The target was a TfoX-like protein from Hyphomicrobiaceae.

Target sequence: MSSANDDLLQILKDALEREGFVRGGRMFGGVGVYFDGTFFAIITGGTIYLKTSEGMRARFEAERSQPFSYQTKSGRTQLTSYWRLPERLLDDVDELRDWARASIDAAREFAASKQRKPTTAKPKAARKTKSAARSSR

Starting minibinder sequence: SPPPVTLRSLERIFAAMYQVAFAVALLAEDGEPVPEELIEAGVRALRAAGRRVEDARAQGKLDLYREFSRAHREAAELYEELVRRIRQ

Here is the predicted structure of the unmutated complex.
Amino acid sequence: MSSANDDLLQILKDALEREGFVRGGRMFGGVGVYFDGTFFAIITGGTIYLKTSEGMRARFEAERSQPFSYQTKSGRTQLTSYWRLPERLLDDVDELRDWARASIDAAREFAASKQRKPTTAKPKAARKTKSAARSSR
Amino acid sequence: SPPPVTLRSLERIFAAMYQVAFAVALLAEDGEPVPEELIEAGVRALRAAGRRVEDARAQGKLDLYREFSRAHREAAELYEELVRRIRQ
């Protein structure tokens, strides 16, 4: 129930309006952000986090950004595939668009790599077949 | 006996619950393995929020109870469905 999250979603929509379709989906008090169906960002606690590839990490570190983290009884854990968008970009739509494009590319590459390698990392997609998706071609 | 329930205290415990549940949902949406410890942390957070909602009812804070019991039920149902998908 945060108008700050709605405002941030609109900023992403505006930055990418000529690129494709941006939508938000509800996620436990936050928003998951999709570009043409690709999940590439989250908005929680009034903060945007972008999907980040290993090659992108240096630019986030140069901005003194931090990865998304959460607290459990074991301590605080970081998700290094999602980094906080530097706040300065909220006022620079052209640079924001460039960072968002890189994030969307990273998200697409991650998705493609999981399809090419049915990995030993215990994938959860074994019973969802492509035949259901073919009916919408 | 439990401390008085206030709007702020309910918002705080719900924010903690949402943060953990959000992390589980994020890992699942991204196709990443979800650690069992994190799934169980979400269960504990939902339970703690549920207890605080029941405290509101027991303390006669019925407006708070009505609003937050609905929010809690929705979160619990969504979380159970999410965990079911993860564990298939």
């Amino acid at each position: 129930m945060s108008s700050a999250n709605d405002d941030l979603l609109q900023i992403l929509k505006d930055a990418l309006e000529r690129e494709g379709f941006v939508r938000g989906g509800r996620m436990f008090g936050g928003v998951g952000v999709y570009f043409d169906g690709t999940f590439f960002a989250i908005i929680t606690g009034g903060t945007i986090y972008l999907k980040t590839s290993e090659g992108m990490r240096a630019r986030f570190e140069a901005e003194r950004s931090q990865p998304f983290s959460y607290q459990t009884k074991s301590g605080r854990t970081q998700l290094t595939s999602y980094w906080r968008l530097p706040e300065r970009l909220l006022d620079d739509v052209d640079e924001l668009r460039d960072w968002a494009r890189a994030s969307i590319d990273a998200a697409r590459e991650f998705a493609a790599s999981k399809q090419r390698k049915p990995t030993t990392a215990k994938p959860k997609a074994a019973r969802k077949t492509k035949s259901a998706a073919r009916s919408s071609r | 006996s439990p401390p008085p329930v206030t709007l702020r205290s309910l918002e705080r415990i719900f924010a903690a619950m949402y943060q953990v549940a959000f992390a589980v949902a994020l890992l699942a949406e991204d196709g990443e393995p979800v650690p069992e410890e994190l799934i169980e942390a979400g269960v504990r957070a939902l339970r703690a929020a549920g207890r605080r909602v029941e405290d509101a009812r027991a303390q006669g804070k019925l407006d708070l109870y009505r609003e937050f019991s609905r929010a809690h039920r929705e979160a619990a149902e969504l979380y159970e469905e999410l965990v079911r998908r993860i564990r298939q």

All structures and binding effects described here were computed rather than measured, and should be read as predictions.

L26E/E37I/I86V in the binder, compared with the starting design, produced much looser predicted binding. Leu26, on helix 1, had been nestled among target Met27, Phe39, Ile42, Phe68, Leu79 and Tyr82, whereas binder Glu37 only grazed the target and Ile86 made no lasting contact. The variant could not be placed reliably on the target. A charge in that hydrophobic pocket was the likeliest cause, although L26E was not tested alone.

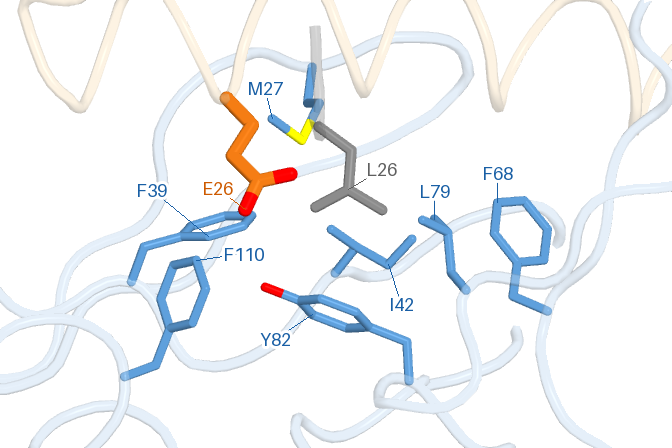
L26E beside target Met27, Phe39, Ile42, Phe68, Leu79 and Tyr82, with the old side chain in gray, the new one in orange and target residues in blue. Dashes in these pictures mark polar contacts in a single prediction; the discussion ignores those that don't recur across predictions.

With L27R/E32K/L38Y, predicted binding went down. Binder Leu27 had rested on target Leu79, loop residue Glu32 had formed a salt bridge with target Lys114, and Leu38 on helix 2 had packed against target Tyr70. None of the replacements held a stable contact, so any of the three could have contributed.

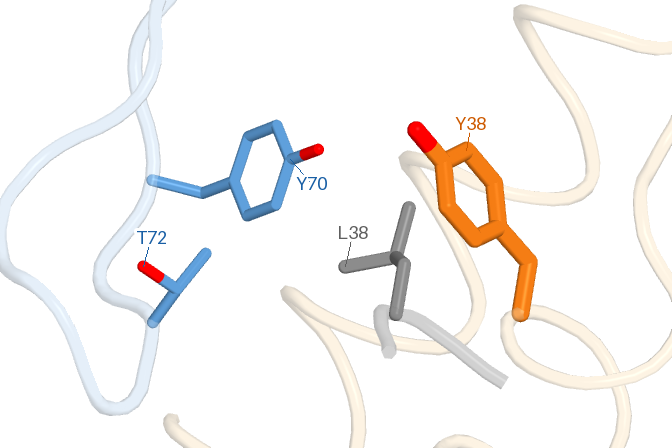
L38Y with target Tyr70 and Thr72.

The binding prediction for A75W was essentially no change. On helix 3, Ala75 had scarcely reached target Phe28, while the tryptophan covered both Phe28 and Gly29. Binder Tyr18 lost its contacts with the same two residues, suggesting that one aromatic ring had merely taken over from another.

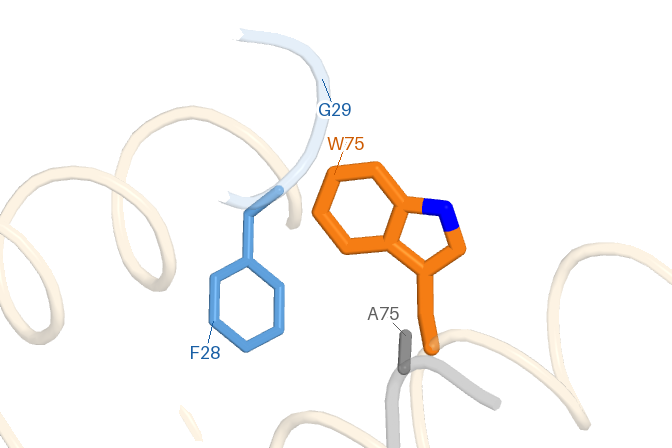
A75W with target Phe28 and Gly29.

The single substitution L38Y underperformed the starting design in predicted binding. Where leucine had packed against target Tyr70, tyrosine only brushed Tyr70 and Thr77. The larger, more rigid side chain probably fitted this site poorly, which could account for at least part of the loss with L27R/E32K/L38Y.

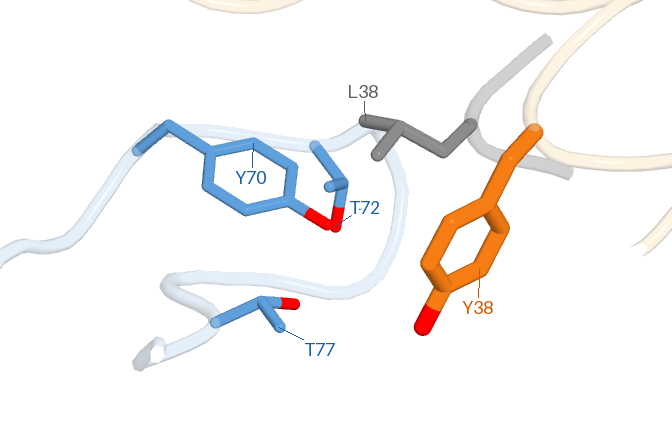
L38Y with target Tyr70, Thr72 and Thr77.

When the binder carried L26N, its expected affinity fell. Asparagine still touched target Leu79 and Tyr82 but gave up Met27, Phe39, Ile42 and Phe68. Along helix 1, Gln19 also lost its hold on target Ser69 and Tyr70, and Phe22 its contact with target Gly30. A small polar amide appeared unable to fill the hydrophobic pocket as leucine had.

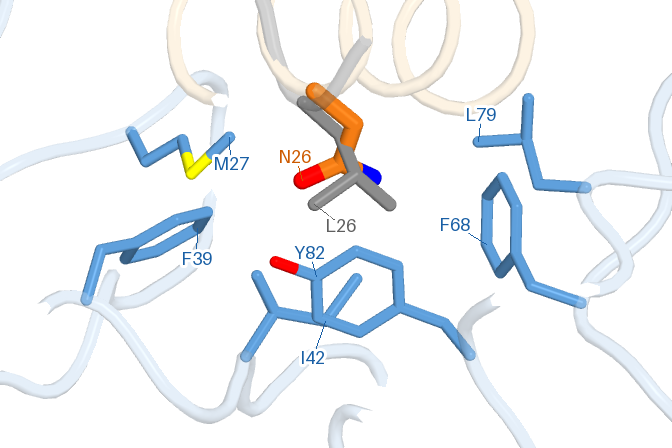
L26N with target Met27, Phe39, Ile42, Phe68, Leu79 and Tyr82.

L26Y, compared with the starting design, gave looser modeled binding. Tyrosine retained target Phe39, Ile42 and Leu79 but lost Met27, Phe68 and Tyr82, and the hydrogen bond from binder Gln19 to the target Ser69 backbone disappeared. Extra bulk thus reached less of the pocket, suggesting that leucine's branched shape mattered along with its hydrophobicity.

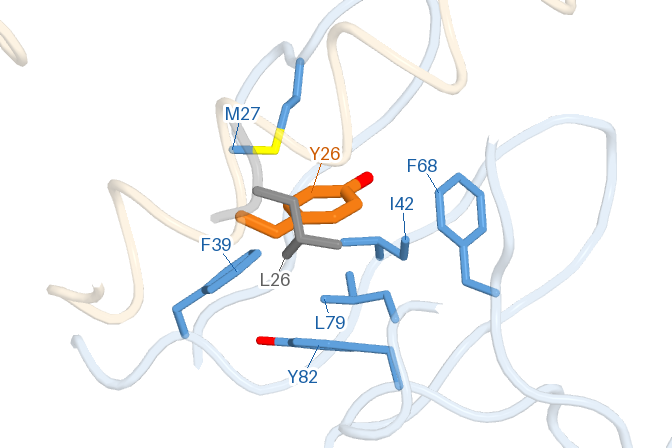
L26Y with target Met27, Phe39, Ile42, Phe68, Leu79 and Tyr82.

With L38M, predicted binding stayed about level. Methionine preserved the packing against target Tyr70, presumably because a flexible nonpolar chain could occupy much the same space as leucine. Binder Gln19 switched its hydrogen bond from target Ser69 to Arg76, and binder Val20 and Asp30 picked up target Tyr70 and Phe110, respectively, without net benefit. The starting design was retained.

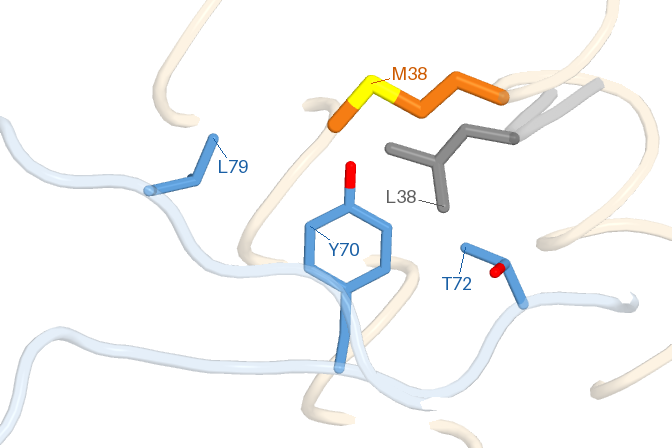
L38M with target Tyr70, Thr72 and Leu79.

The binding prediction for Y79V was a loss. This helix 3 position touched target Phe28 before and after, although valine probably offered the ring less surface. Elsewhere, binder Gln19 let go of target Ser69 and Tyr70. New contacts from binder Asp30 to target Phe110 and from binder Glu37 to the target Ser74 backbone evidently did not compensate.

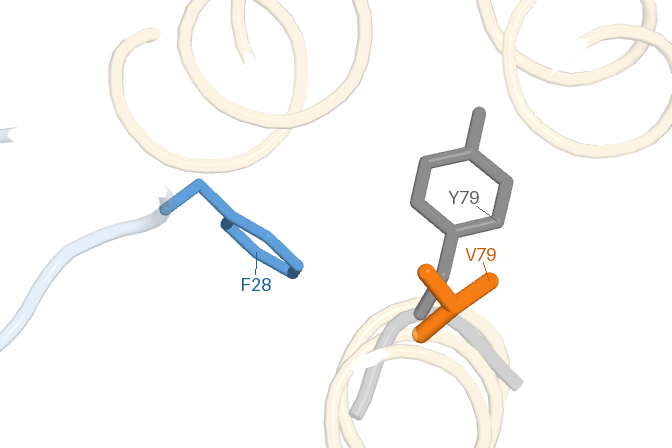
Y79V with target Phe28.

E29I outperformed the starting design in predicted binding and became the best design so far. Both side chains, near the end of helix 1, lay against target Phe39, so the benefit may have come from removing a negative charge beside that aromatic ring. Binder Gln19 also gained packing with target Phe68, and binder Asp30 with target Phe110.

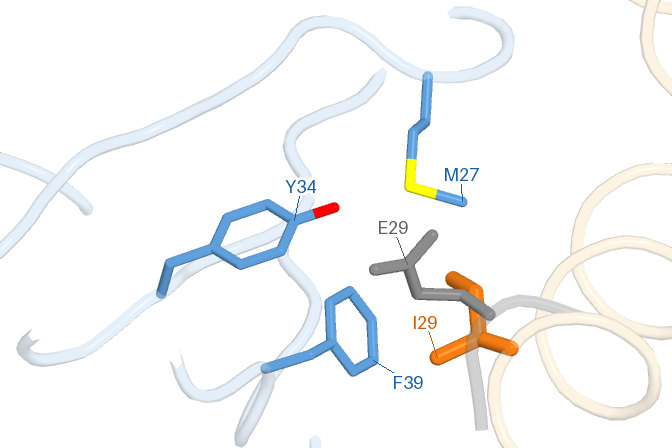
E29I with target Met27, Tyr34 and Phe39.

When A21I/L26Q/E37D was added to the E29I design, expected affinity fell sharply. Binder Ala21 had sat against target Phe28, Leu26 had occupied the hydrophobic pocket, and Glu37 had hydrogen-bonded to target Ser74. No dependable bound arrangement emerged for the variant. The loss was consistent with the other polar replacements of Leu26, but crowding at position 21 or the shorter acid at 37 could also have contributed.

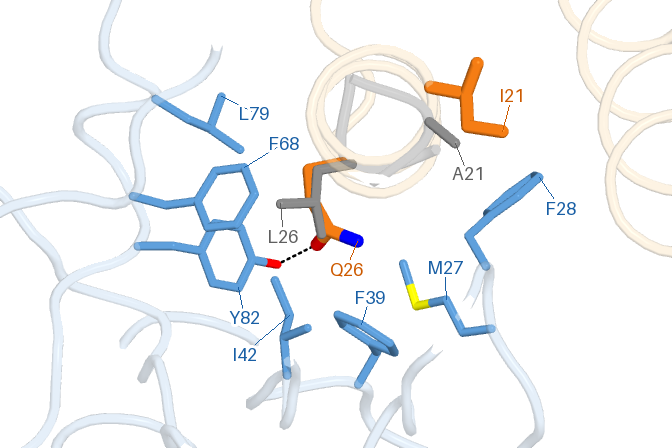
L26Q and A21I with target Met27, Phe28, Phe39, Ile42, Phe68, Leu79 and Tyr82.

Y18F/E37Y/Y79M produced looser predicted binding than the best design so far. Binder Phe18 kept the contacts with target Phe28 and Gly29, and binder Met79 still met Phe28, while position 37 traded its hydrogen bond to target Ser74 for packing against Thr72. The binder also shifted on the target, bringing Leu26 onto target Met27 and separating Gln19 from target Phe68. No single substitution could be blamed.

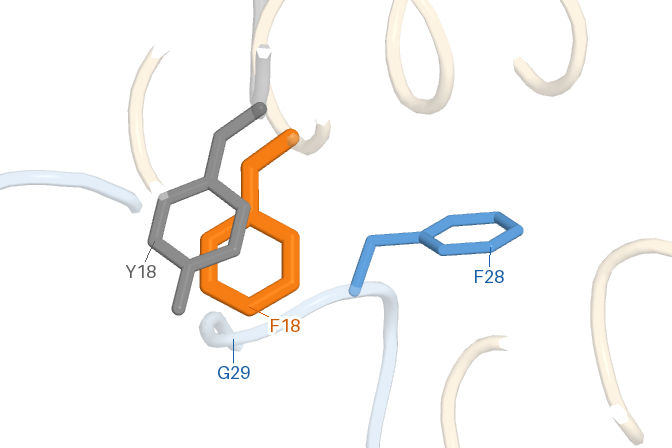
Y18F with target Phe28 and Gly29.

With L78E, predicted binding went up, and the substitution was carried forward alongside E29I. Leu78 on helix 3 had simply leaned on target Phe28. Glutamate kept that packing and added a hydrogen bond to the Phe28 backbone. Loops often leave backbone amides available to a carboxylate, and this added bond plausibly explained the gain.

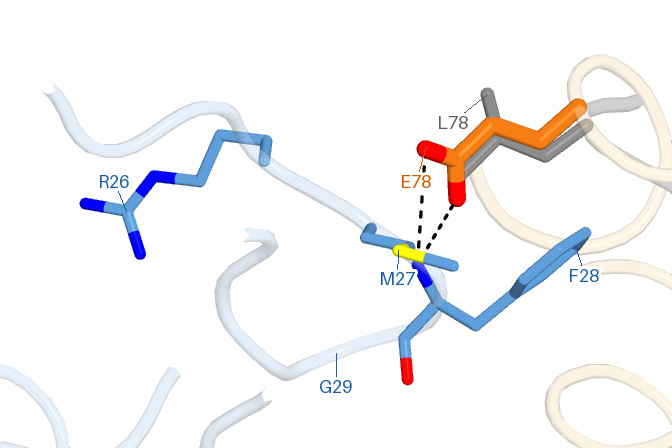
L78E with target Arg26, Met27, Phe28 and Gly29.

The binding prediction for E67D was no appreciable change, and it was not kept. Glu67 on helix 3 had only skimmed target Met1, and the shorter aspartate had no persistent partner. With the charge preserved at a peripheral position, there was probably little to gain or lose.

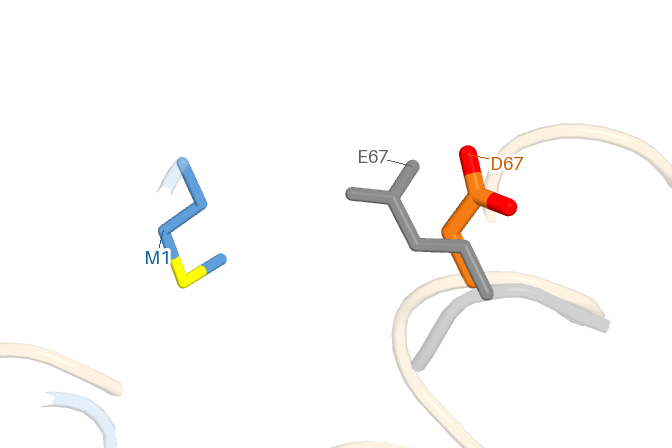
E67D with target Met1.

The substitution set L38I/A75W/Y79F underperformed the best design so far in modeled binding. Binder Ile38 still met target Tyr70, and binder Trp75 and Phe79 both packed against target Phe28. Binder Gln19 moved its hydrogen bond from target Ser69 to Arg76, binder Ala41 gained target Thr72, and Leu26 lost target Phe68. These contacts did not clearly explain the decline. A75W had been neutral in the starting design, which cast some suspicion on the other two substitutions without isolating either.

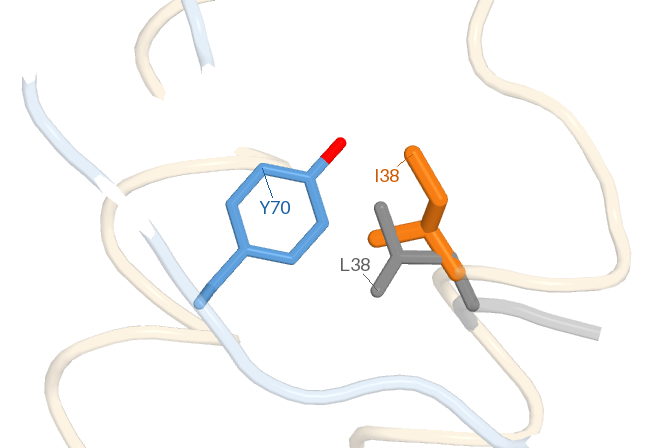
L38I with target Tyr70.

When the binder carried Q19A/F22I/E32K, its expected affinity rose, and all three substitutions joined E29I/L78E. On helix 1, Ala19 packed against target Tyr70 in place of glutamine's contacts with Phe68 and the Ser69 backbone. Binder Ile22 kept target Phe28, Ile42, Thr44 and Phe68 but released Met27, which binder Leu26 took up while losing Phe68. In the binder's loop, Glu32 by then had no stable partner, whereas Lys32 hydrogen-bonded to target Ser81. Binder Ala41 also reached target Thr72. Smaller side chains may have let helix 1 seat better, but their effect could not be separated from that of the lysine.

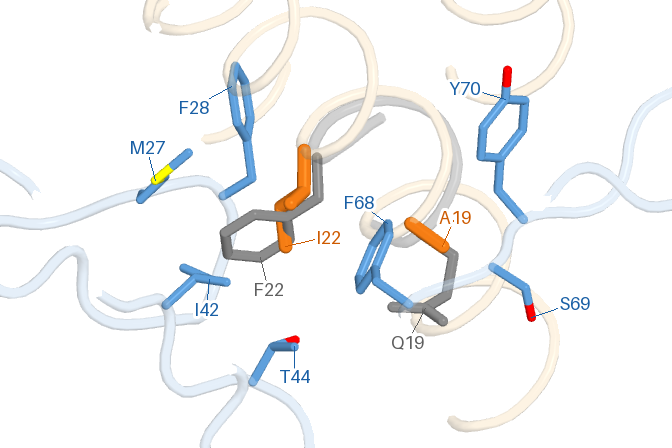
F22I and Q19A with target Met27, Phe28, Ile42, Thr44, Phe68, Ser69 and Tyr70.

I29N, compared with the best design so far, produced roughly equivalent predicted binding and was not adopted. Asparagine kept both the packing against target Phe39 and the hydrogen bond from its own backbone to target Lys114, while binder Leu26 regained target Phe68. That a neutral polar residue matched isoleucine suggested that E29I had helped more by removing charge than by adding hydrophobic surface.

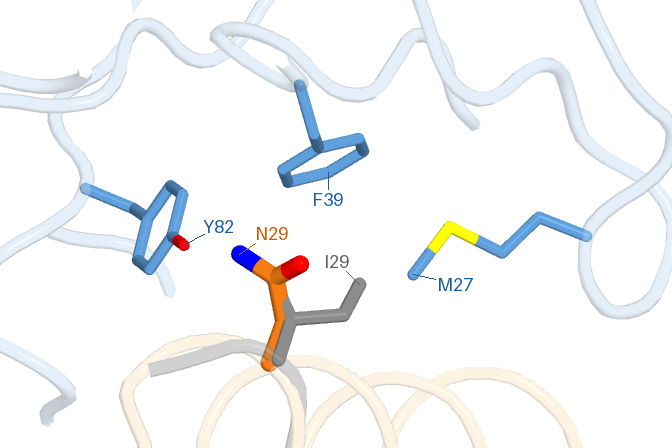
I29N with target Met27, Phe39 and Tyr82.

The best design overall carried Q19A/F22I/E29I/E32K/L78E. It was predicted to bind far better than the starting design, with a confidently modeled interface.

Final sequence: SPPPVTLRSLERIFAAMYAVAIAVALLAIDGKPVPEELIEAGVRALRAAGRRVEDARAQGKLDLYREFSRAHREAAEEYEELVRRIRQ

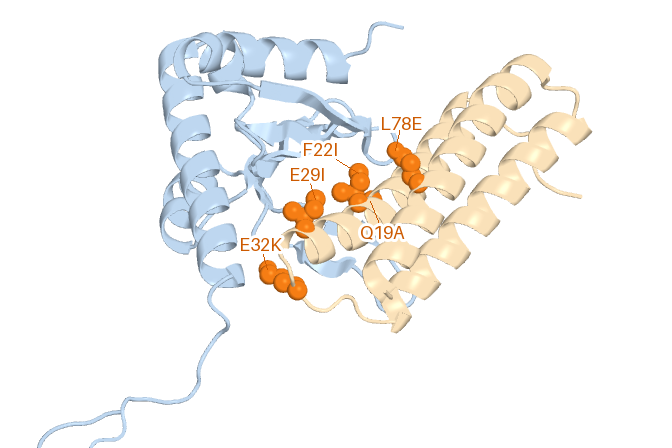
The final complex, with the target in pale blue, the binder in pale orange and the side chains that differ from the start as orange spheres.

Taken together, the predictions favored a binder whose helix 1 laid compact nonpolar side chains across the target's hydrophobic strands. Leucine was preferred at binder position 26, against target Met27, Phe39, Ile42, Leu79 and Tyr82. Binder Ala19, Ile22 and Lys32 were favored as a group, and position 29 did best with an uncharged residue beside target Phe39. Binder Asp30 formed a salt bridge with target Lys51 and a hydrogen bond with Tyr82, although it was never varied.

Around target Phe28, the favored arrangement combined binder Tyr18, Ala21, Tyr79 and Leu82 with a glutamate at 78 that could bond to the loop backbone. Against target Tyr70, either leucine or methionine served at binder position 38. The predictions argued against polar, charged or aromatic replacements for Leu26, glutamate at 29, tyrosine at 38 and valine at 79, and no variant that replaced Tyr79 held its ground.